Interviewer: The target is a bacterial methyltransferase type 11.

Target sequence: MGRAPSTLYDLAIRLFTREKCWRRIVLRTLAPQPGERILDVGCGTGTLAIAIKSIEPMAKITGIDPDPETLVRAIAKEPRSAAPIFWTKGFARDAAAGRRGAFDAVTCTLVLHQVPLEEKRAGLGAMFDALAPGGRLILADYGEQRSSFMRMLFRQTVQRLDGTTDTQPNADGVLPRLLQEAGFEEVTETAVVPTLTGLIAVFKARKPMTLISPSIVWP

Starting minibinder: MNEAMRRLLDNAEAHGLPKEVDEVKKVPVPPRLKGYVEFYEAEKDGWRYTVAYNKKGEPISWVEFIEE

Co-folded model of the target and the binder:
Amino acid sequence: MGRAPSTLYDLAIRLFTREKCWRRIVLRTLAPQPGERILDVGCGTGTLAIAIKSIEPMAKITGIDPDPETLVRAIAKEPRSAAPIFWTKGFARDAAAGRRGAFDAVTCTLVLHQVPLEEKRAGLGAMFDALAPGGRLILADYGEQRSSFMRMLFRQTVQRLDGTTDTQPNADGVLPRLLQEAGFEEVTETAVVPTLTGLIAVFKARKPMTLISPSIVWP
Amino acid sequence: MNEAMRRLLDNAEAHGLPKEVDEVKKVPVPPRLKGYVEFYEAEKDGWRYTVAYNKKGEPISWVEFIEE
Repeated sequence: MGRAPSTLYDLAIRLFTREKCWRRIVLRTLAPQPGERILDVGCGTGTLAIAIKSIEPMAKITGIDPDPETLVRAIAKEPRSAAPIFWTKGFARDAAAGRRGAFDAVTCTLVLHQVPLEEKRAGLGAMFDALAPGGRLILADYGEQRSSFMRMLFRQTVQRLDGTTDTQPNADGVLPRLLQEAGFEEVTETAVVPTLTGLIAVFKARKPMTLISPSIVWP
Repeated sequence: MNEAMRRLLDNAEAHGLPKEVDEVKKVPVPPRLKGYVEFYEAEKDGWRYTVAYNKKGEPISWVEFIEE
């Protein structure tokens, strides 16, 4: 049973955050297609990236995470495949480094709430830059905490573990604004999942098509 | 060249990265990566390709963009 870093702790986190629920919504919202190039930012031990590959084996999945110890666990957990997931080391702000416009879709789940505001901004900017024109971002993270009760749950769990400085902007609903600031369009909150740790929101956003690039001369 | 590095390079090529790297070098094991005893690196076009082996000879690998 010791394949995960902390089996009982990890199980508790998955139950408290309703991981199966919001992950299912992320997967449905992503709707991976054969041949799509998909980047999972802050991929952790690879649970989402592996799930995407399971649903669409012909997708080209890249994971990025800054912690090599975490990547070790993702590699160990990954089922053997002819077209394995491509694991890369980096922070969210490194998502486009060496690969601007390389992805049809980006996912980012439960990463941004635990980083400083400027890192949220830099990460979303890098995700925007990593996407090809017309590409999509599916973002799942703590969003606006819309009642006193949900704010209390968030304070007593997430904010006790991760502190208030980095997490409070999420609770105040910052993510839709940051998505727009990064250049995303069609920013949609596709779901809000109530959990024992607070409200987790799932957003979908699109990088604009470059209509002036393919068929119209540009200087 | 070791098998794990070849597999990493094949996977990298499938994802649009360079396969024809510089010389593969054995480098000191980072202290923070506990349980690993051999560390190999190669570079090309700002990408660093890393393979590490534990005491059982089981490899891990990843790629990192290092150009500033």

Designer: Every structure and binding outcome here is predicted rather than measured.

Interviewer: The first trial gives the binder p.Trp47Leu, p.Ile60Trp and p.Ser61Phe. What happens?

Designer: It scores far below the start, which remains the template, our running best. Binder Trp47, on strand 2, originally rests against target Gly98 and Arg99. On strand 3, Ile60 meets target Val72 and Ser61 grazes target Ile75. Added bulk may crowd that target helix, but the variant cannot be placed reliably.

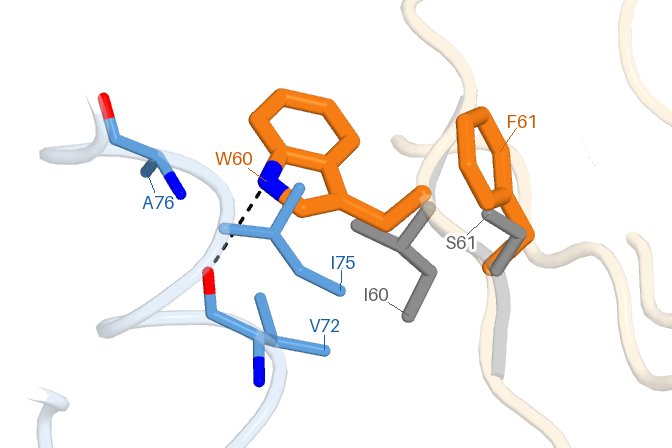
Binder p.Ile60Trp and p.Ser61Phe near target Val72, Ile75 and Ala76, with old side chains gray, new ones orange and target residues blue. These views use one predicted model apiece and draw its polar contacts as dashes; some don't hold up in repeat predictions, and the text doesn't count them.

Interviewer: What about p.Val63Arg with p.Glu64Asp?

Designer: Predicted affinity decreases sharply. In the template, Val63 on strand 3 pairs its backbone with target Trp87 and Lys89, while binder Glu64 forms a salt bridge to that lysine. No dependable complex emerges, so disrupted strand pairing is only a guess.

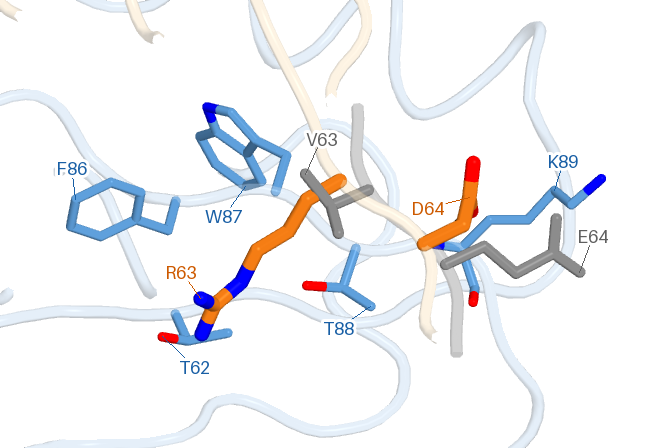
Binder p.Val63Arg and p.Glu64Asp beside target Phe86 through Lys89.

Interviewer: And p.Asn11Gln, in helix 1?

Designer: It scores about level, so the template stays. Both amides lie against target Phe86 and hydrogen-bond to the Ile85 backbone. Glutamine also reaches the target's Pro84 backbone, and binder Arg32 gains a salt bridge to target Glu69, without evident benefit.

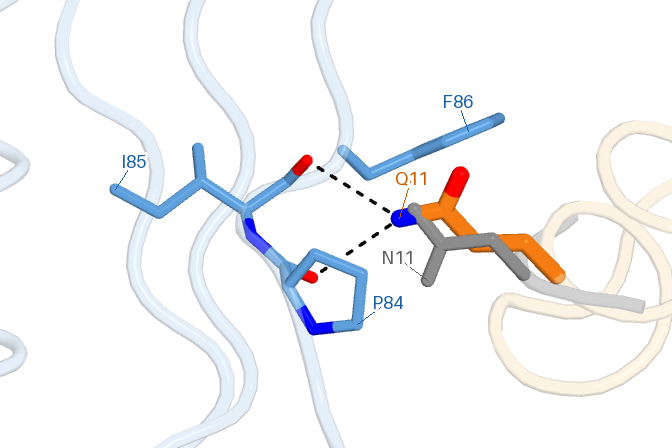
Binder p.Asn11Gln with target Pro84, Ile85 and Phe86.

Interviewer: How does p.Glu64Asp fare alone?

Designer: It is expected to hurt badly. Aspartate still touches target Lys89 but loses the salt bridge, perhaps for lack of reach. Binder Arg48 also now sits near that lysine, suggesting repulsion between positive charges.

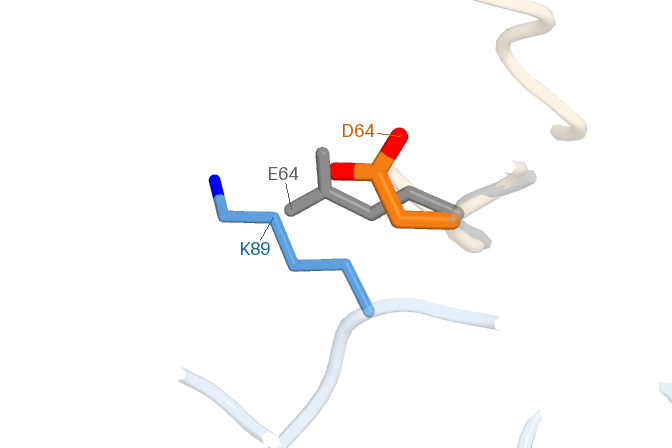
Binder p.Glu64Asp next to target Lys89.

Interviewer: What comes of p.His15Lys, p.Glu64Tyr and p.Phe65Asn?

Designer: The combination is far inferior by the score. Binder His15, in helix 1, normally nestles against target Lys60, Ile61 and Phe86 and hydrogen-bonds to Thr62. Binder Phe65 covers target Ala97 and Gly98. Both rings go, along with the acid facing target Lys89, and without a trustworthy placement I cannot divide the blame.

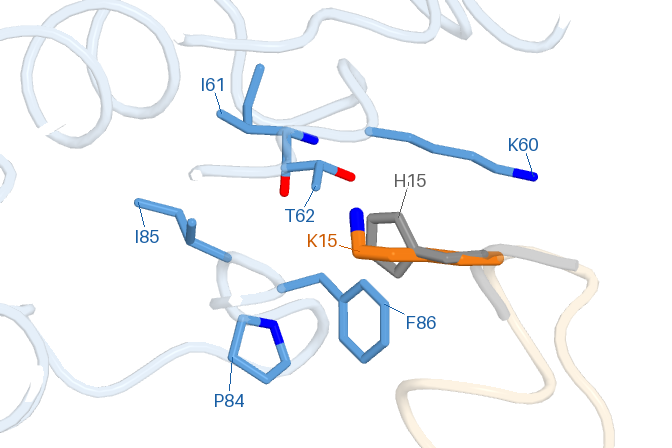
Binder p.His15Lys, laid onto the template's pose, near target Lys60, Thr62 and Phe86.

Interviewer: And p.Ala12Leu with p.Leu33Tyr?

Designer: That pair scores far below the template. Binder Ala12 sits against target Phe86, and the binder's loop residue Leu33 against target Pro68. Either larger replacement might overfill its space, though the prediction settles on no convincing arrangement.

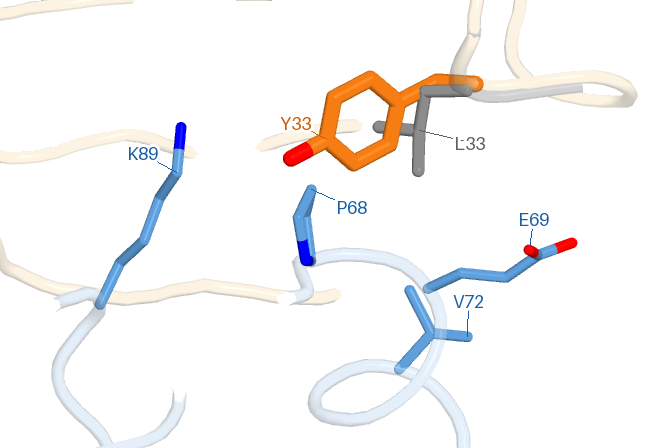
Binder p.Leu33Tyr, overlaid on the template's pose, near target Pro68, Glu69 and Val72.

Interviewer: What do p.Leu8Val, p.Glu64Lys and p.Phe65Leu do?

Designer: Predicted affinity decreases steeply. Binder Leu8 only brushes target Phe86 to begin with. The other edits put a positive charge where the binder faces target Lys89 and remove the ring over Ala97 and Gly98. Both are plausible liabilities, but the new contacts are too uncertain to read.

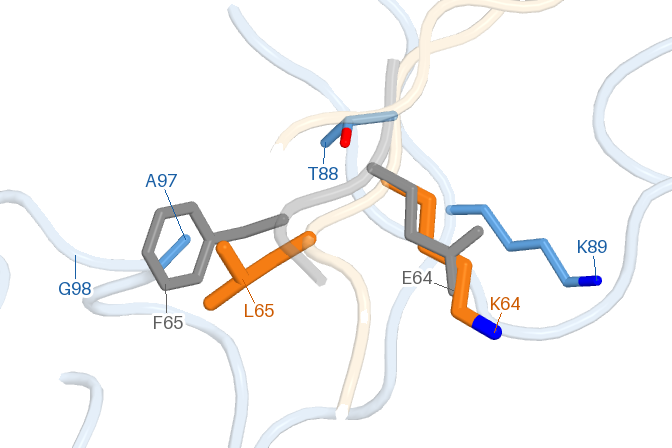
Binder p.Glu64Lys and p.Phe65Leu with target Lys89, Ala97 and Gly98.

Interviewer: How about p.Arg32Pro, p.Trp62Tyr and p.Phe65Trp?

Designer: This design is superior by the score and becomes the template. Binder Pro32, like the arginine, hardly meets the target, though it may stiffen its loop. Tyr62 keeps the contacts with target Pro68, Leu71 and Lys89. Binder Trp65 lays a broader ring on target Ala97 and Gly98, which may suit their accessible backbone. No edit earns individual credit. The binder's Glu64 salt bridge disappears, so that bond seems dispensable here.

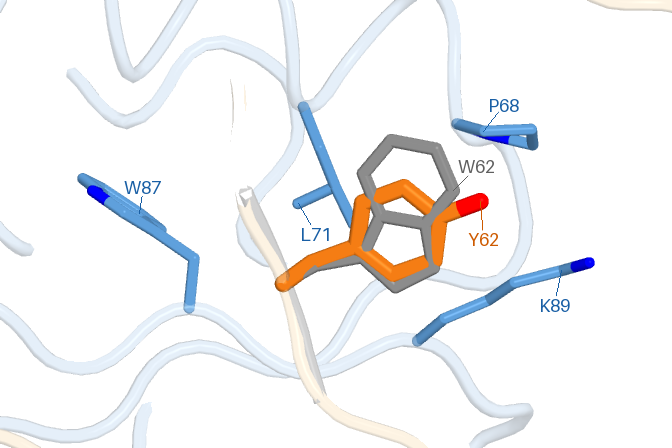
Binder p.Trp62Tyr among target Pro68, Leu71, Trp87 and Lys89.

Interviewer: From there, what of p.Ala12Ile and p.Trp65Leu?

Designer: Together they are expected to hurt greatly. A branched side chain replaces the methyl against target Phe86, and the ring over Ala97 and Gly98 is gone. Crowding or lost coverage could matter, but there is no credible bound structure to check.

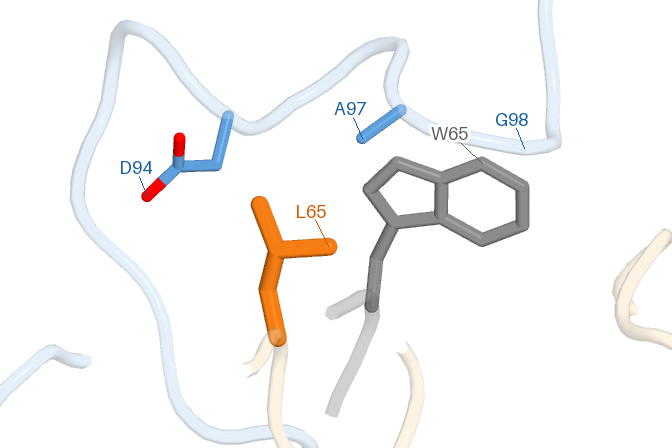
Binder p.Trp65Leu near target Asp94, Ala97 and Gly98.

Interviewer: And p.Lys34Arg with p.Val63Ser?

Designer: Predicted affinity is essentially unchanged, and neither is kept. Either residue at binder loop position 34 just skims target Glu69. Ser63 preserves the strand pairing and contact with target Phe86, adding a hydrogen bond to Thr88. Meanwhile, binder Tyr62 trades target Pro68 for Trp87. A small polar residue appears tolerable at 63.

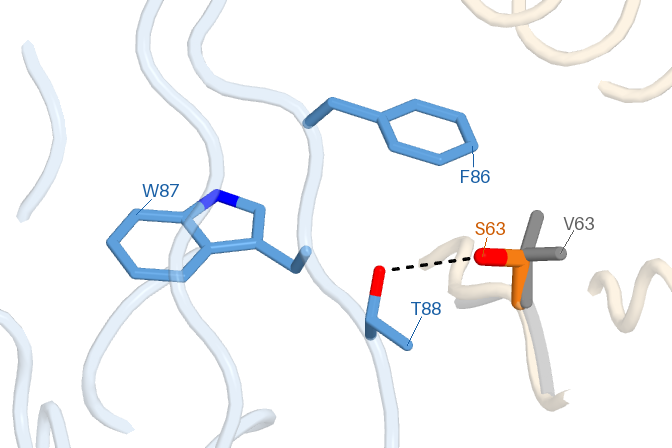
Binder p.Val63Ser opposite target Phe86, Trp87 and Thr88.

Interviewer: What happens with p.Ala12Gly and p.Ala14Ile?

Designer: The variant scores far below the template. Without its methyl, binder position 12 all but loses target Phe86. Also in helix 1, Ala14 has a backbone hydrogen bond to target Lys60, whereas Ile14 merely grazes that lysine. The binder shifts on the target as well. Either edit might unseat the helix, and glycine also tends to make helices less stable.

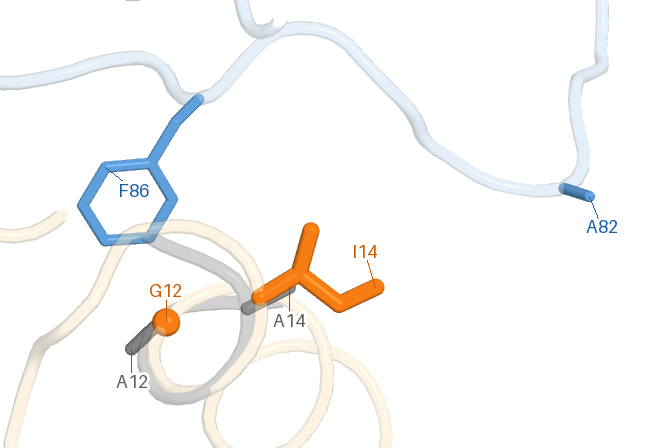
Binder p.Ala14Ile and p.Ala12Gly near target Ala82 and Phe86.

Interviewer: What does p.Val63Ala give?

Designer: Predicted affinity increases, making this the template. Alanine retains the backbone bonds to target Trp87 and Lys89 and still touches Phe86. Binder Asn11 and His15 gain hydrogen bonds to the backbones of target Pro84 and Ile61, respectively. Perhaps a small nonpolar side chain lets the binder's helix 1 settle better.

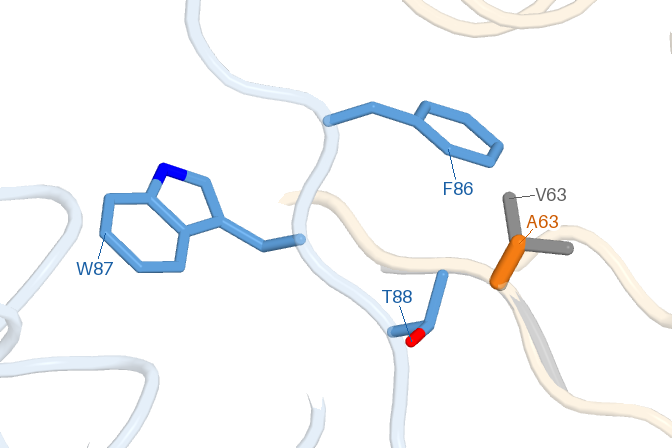
Binder p.Val63Ala facing target Phe86, Trp87 and Thr88.

Interviewer: How does p.His15Tyr compare?

Designer: It is far inferior by the score. Like histidine, tyrosine lies against target Lys60 and Phe86 and bonds to the Ile61 backbone. It adds packing against target Ile61 and a bond to the Pro84 backbone, but loses the hydrogen bond between its own backbone and target Arg99. These contacts do not readily explain so large a drop.

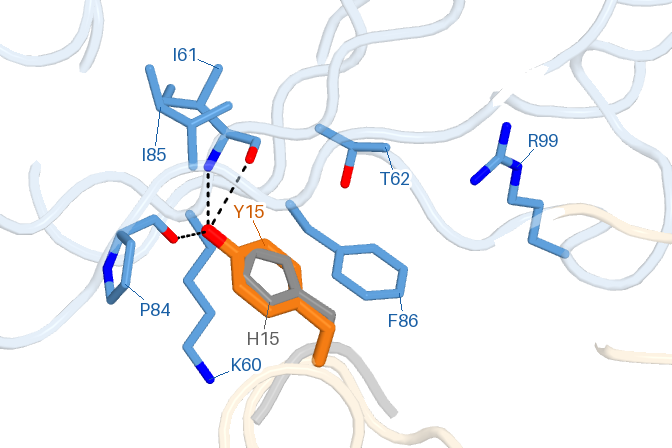
Binder p.His15Tyr among target Lys60, Ile61, Pro84, Phe86 and Arg99.

Interviewer: And p.Ala14Glu with p.Trp47Tyr?

Designer: They are expected to hurt, so the template stands. Binder Glu14 loses the backbone bond to target Lys60 and forms no salt bridge in its place. Binder Tyr47 stays against target Gly98 and Arg99 and adds a hydrogen bond to the Ala97 backbone, while binder Asn11 stops resting on target Pro84. A less well seated helix or the smaller ring could be responsible.

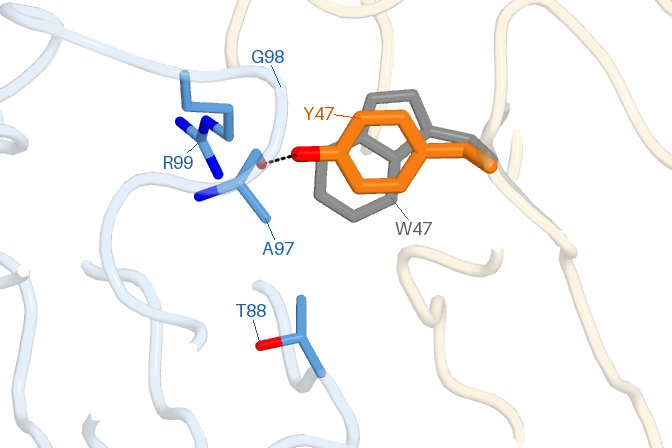
Binder p.Trp47Tyr near target Thr88, Ala97, Gly98 and Arg99.

Interviewer: What about p.Ser61Thr, p.Tyr62Trp and p.Ala63Gln, all on strand 3?

Designer: Predicted affinity decreases greatly. Binder Thr61, like serine, only skims target Ile75. Gln63 keeps the strand pairing and adds hydrogen bonds to target Thr88 and the Trp87 backbone. But where binder Tyr62 presses against target Leu71, Trp87 and Lys89, Trp62 scarcely reaches the last two, and binder Asn11 loses its packing against target Phe86. The long glutamine may make room for itself at their expense, though it is not isolated here.

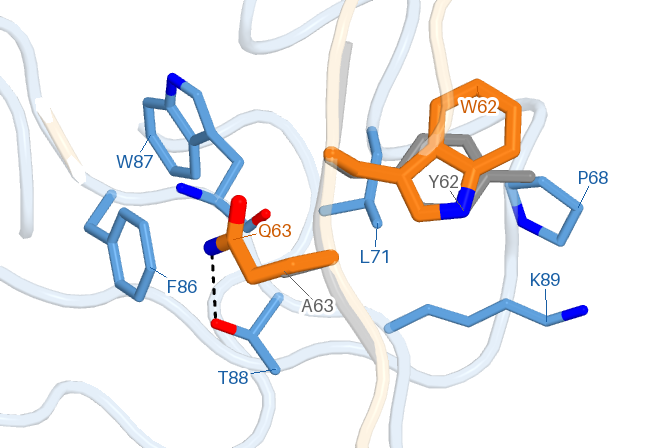
Binder p.Ala63Gln and p.Tyr62Trp with target Pro68, Leu71 and Phe86 through Lys89.

Interviewer: How do p.His15Trp and p.Pro32His fare?

Designer: The pair scores far below the template. Binder Trp15 keeps target Lys60 and Phe86 and spreads onto Arg37, Ile61, Thr62 and Phe103, but gives up the hydrogen bonds to Ile61 and Arg99. In the binder's loop, His32 leans on target Pro68, where proline only brushes Glu69. As with tyrosine, a larger ring at 15 may fit poorly despite touching more of the target.

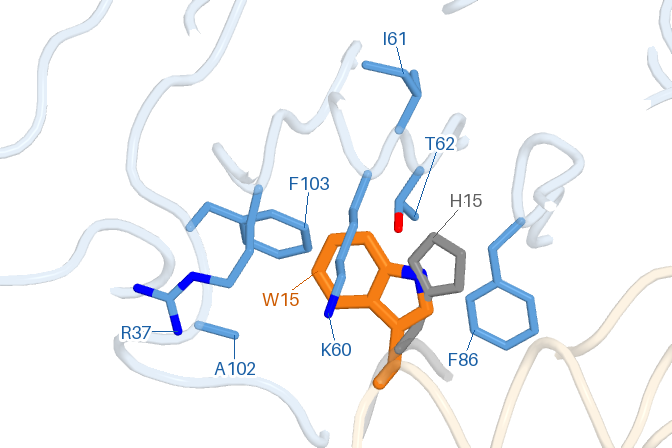
Binder p.His15Trp among target Arg37, Lys60, Ile61, Thr62, Phe86 and Phe103.

Interviewer: And p.Ile60Val with p.Tyr62Trp?

Designer: This variant scores above the template and replaces it. Binder Val60 holds the same contacts with target Val72 and Ile75 using less bulk. Trp62 keeps target Leu71 and Lys89 and exchanges Trp87 for Pro68, whose ring can sit well against an aromatic face. Tryptophan at 62 appears in both higher and lower scoring designs, so its value may depend on its neighbors, and neither edit gets sole credit.

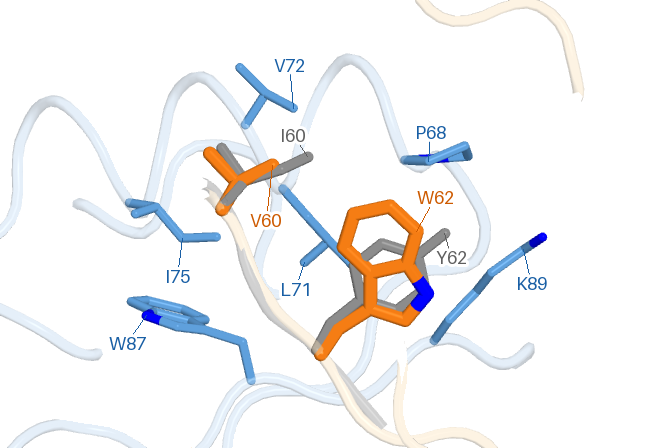
Binder p.Tyr62Trp and p.Ile60Val beside target Pro68, Leu71, Val72, Ile75 and Lys89.

Interviewer: What does p.Ala63Glu do?

Designer: It is expected to hurt severely. Glutamate preserves the strand pairing and the contact with target Phe86, and now both touches and hydrogen-bonds to Thr88. Yet binder Trp62 loses target Leu71. As with glutamine, a long side chain here seems to gain a bond while disturbing the ring next door.

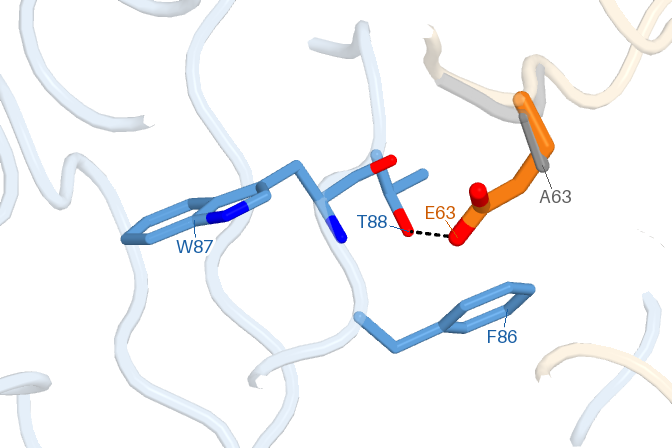
Binder p.Ala63Glu opposite target Phe86, Trp87 and Thr88.

Interviewer: Which design is best overall?

Designer: The current template, which scores far above the start and has a confidently predicted interface. It carries p.Arg32Pro, p.Ile60Val, p.Val63Ala and p.Phe65Trp, with position 62 back at its original tryptophan.

Final sequence: MNEAMRRLLDNAEAHGLPKEVDEVKKVPVPPPLKGYVEFYEAEKDGWRYTVAYNKKGEPVSWAEWIEE

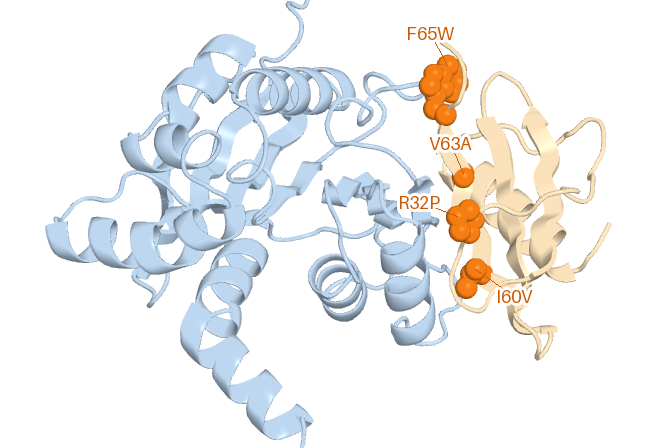
The whole final complex, with the target pale blue, the binder pale orange and side chains that differ from the start as orange spheres.

Interviewer: So what does this target want from a binder?

Designer: The predictions favor a binder strand that pairs with target Trp87 and Lys89 through a small residue at 63. Alanine does best, valine and serine seem tolerable, and every variant with arginine, glutamine or glutamate there scores far lower. At binder position 64, facing target Lys89, glutamate is clearly preferred to aspartate, although its salt bridge does not persist.

Around that pairing, the favored designs place binder aromatics at 62, against target Pro68, Leu71 and Lys89, and at 47 and 65, over the target's loop from Ala97 to Arg99. A modest aliphatic residue at binder position 60 meets target Val72 and Ile75. These preferences are less certain, since they come from combined edits.

In the binder's helix 1, the predictions favor keeping an amide at 11, alanine at 12 and histidine at 15 around target Phe86, with alanine at 14 beside target Lys60. They argue against long side chains at 63 and larger rings at 15 and, more tentatively, against resizing 12 or removing the ring at 65. An extra hydrogen bond or contact is not by itself a sign of higher predicted affinity.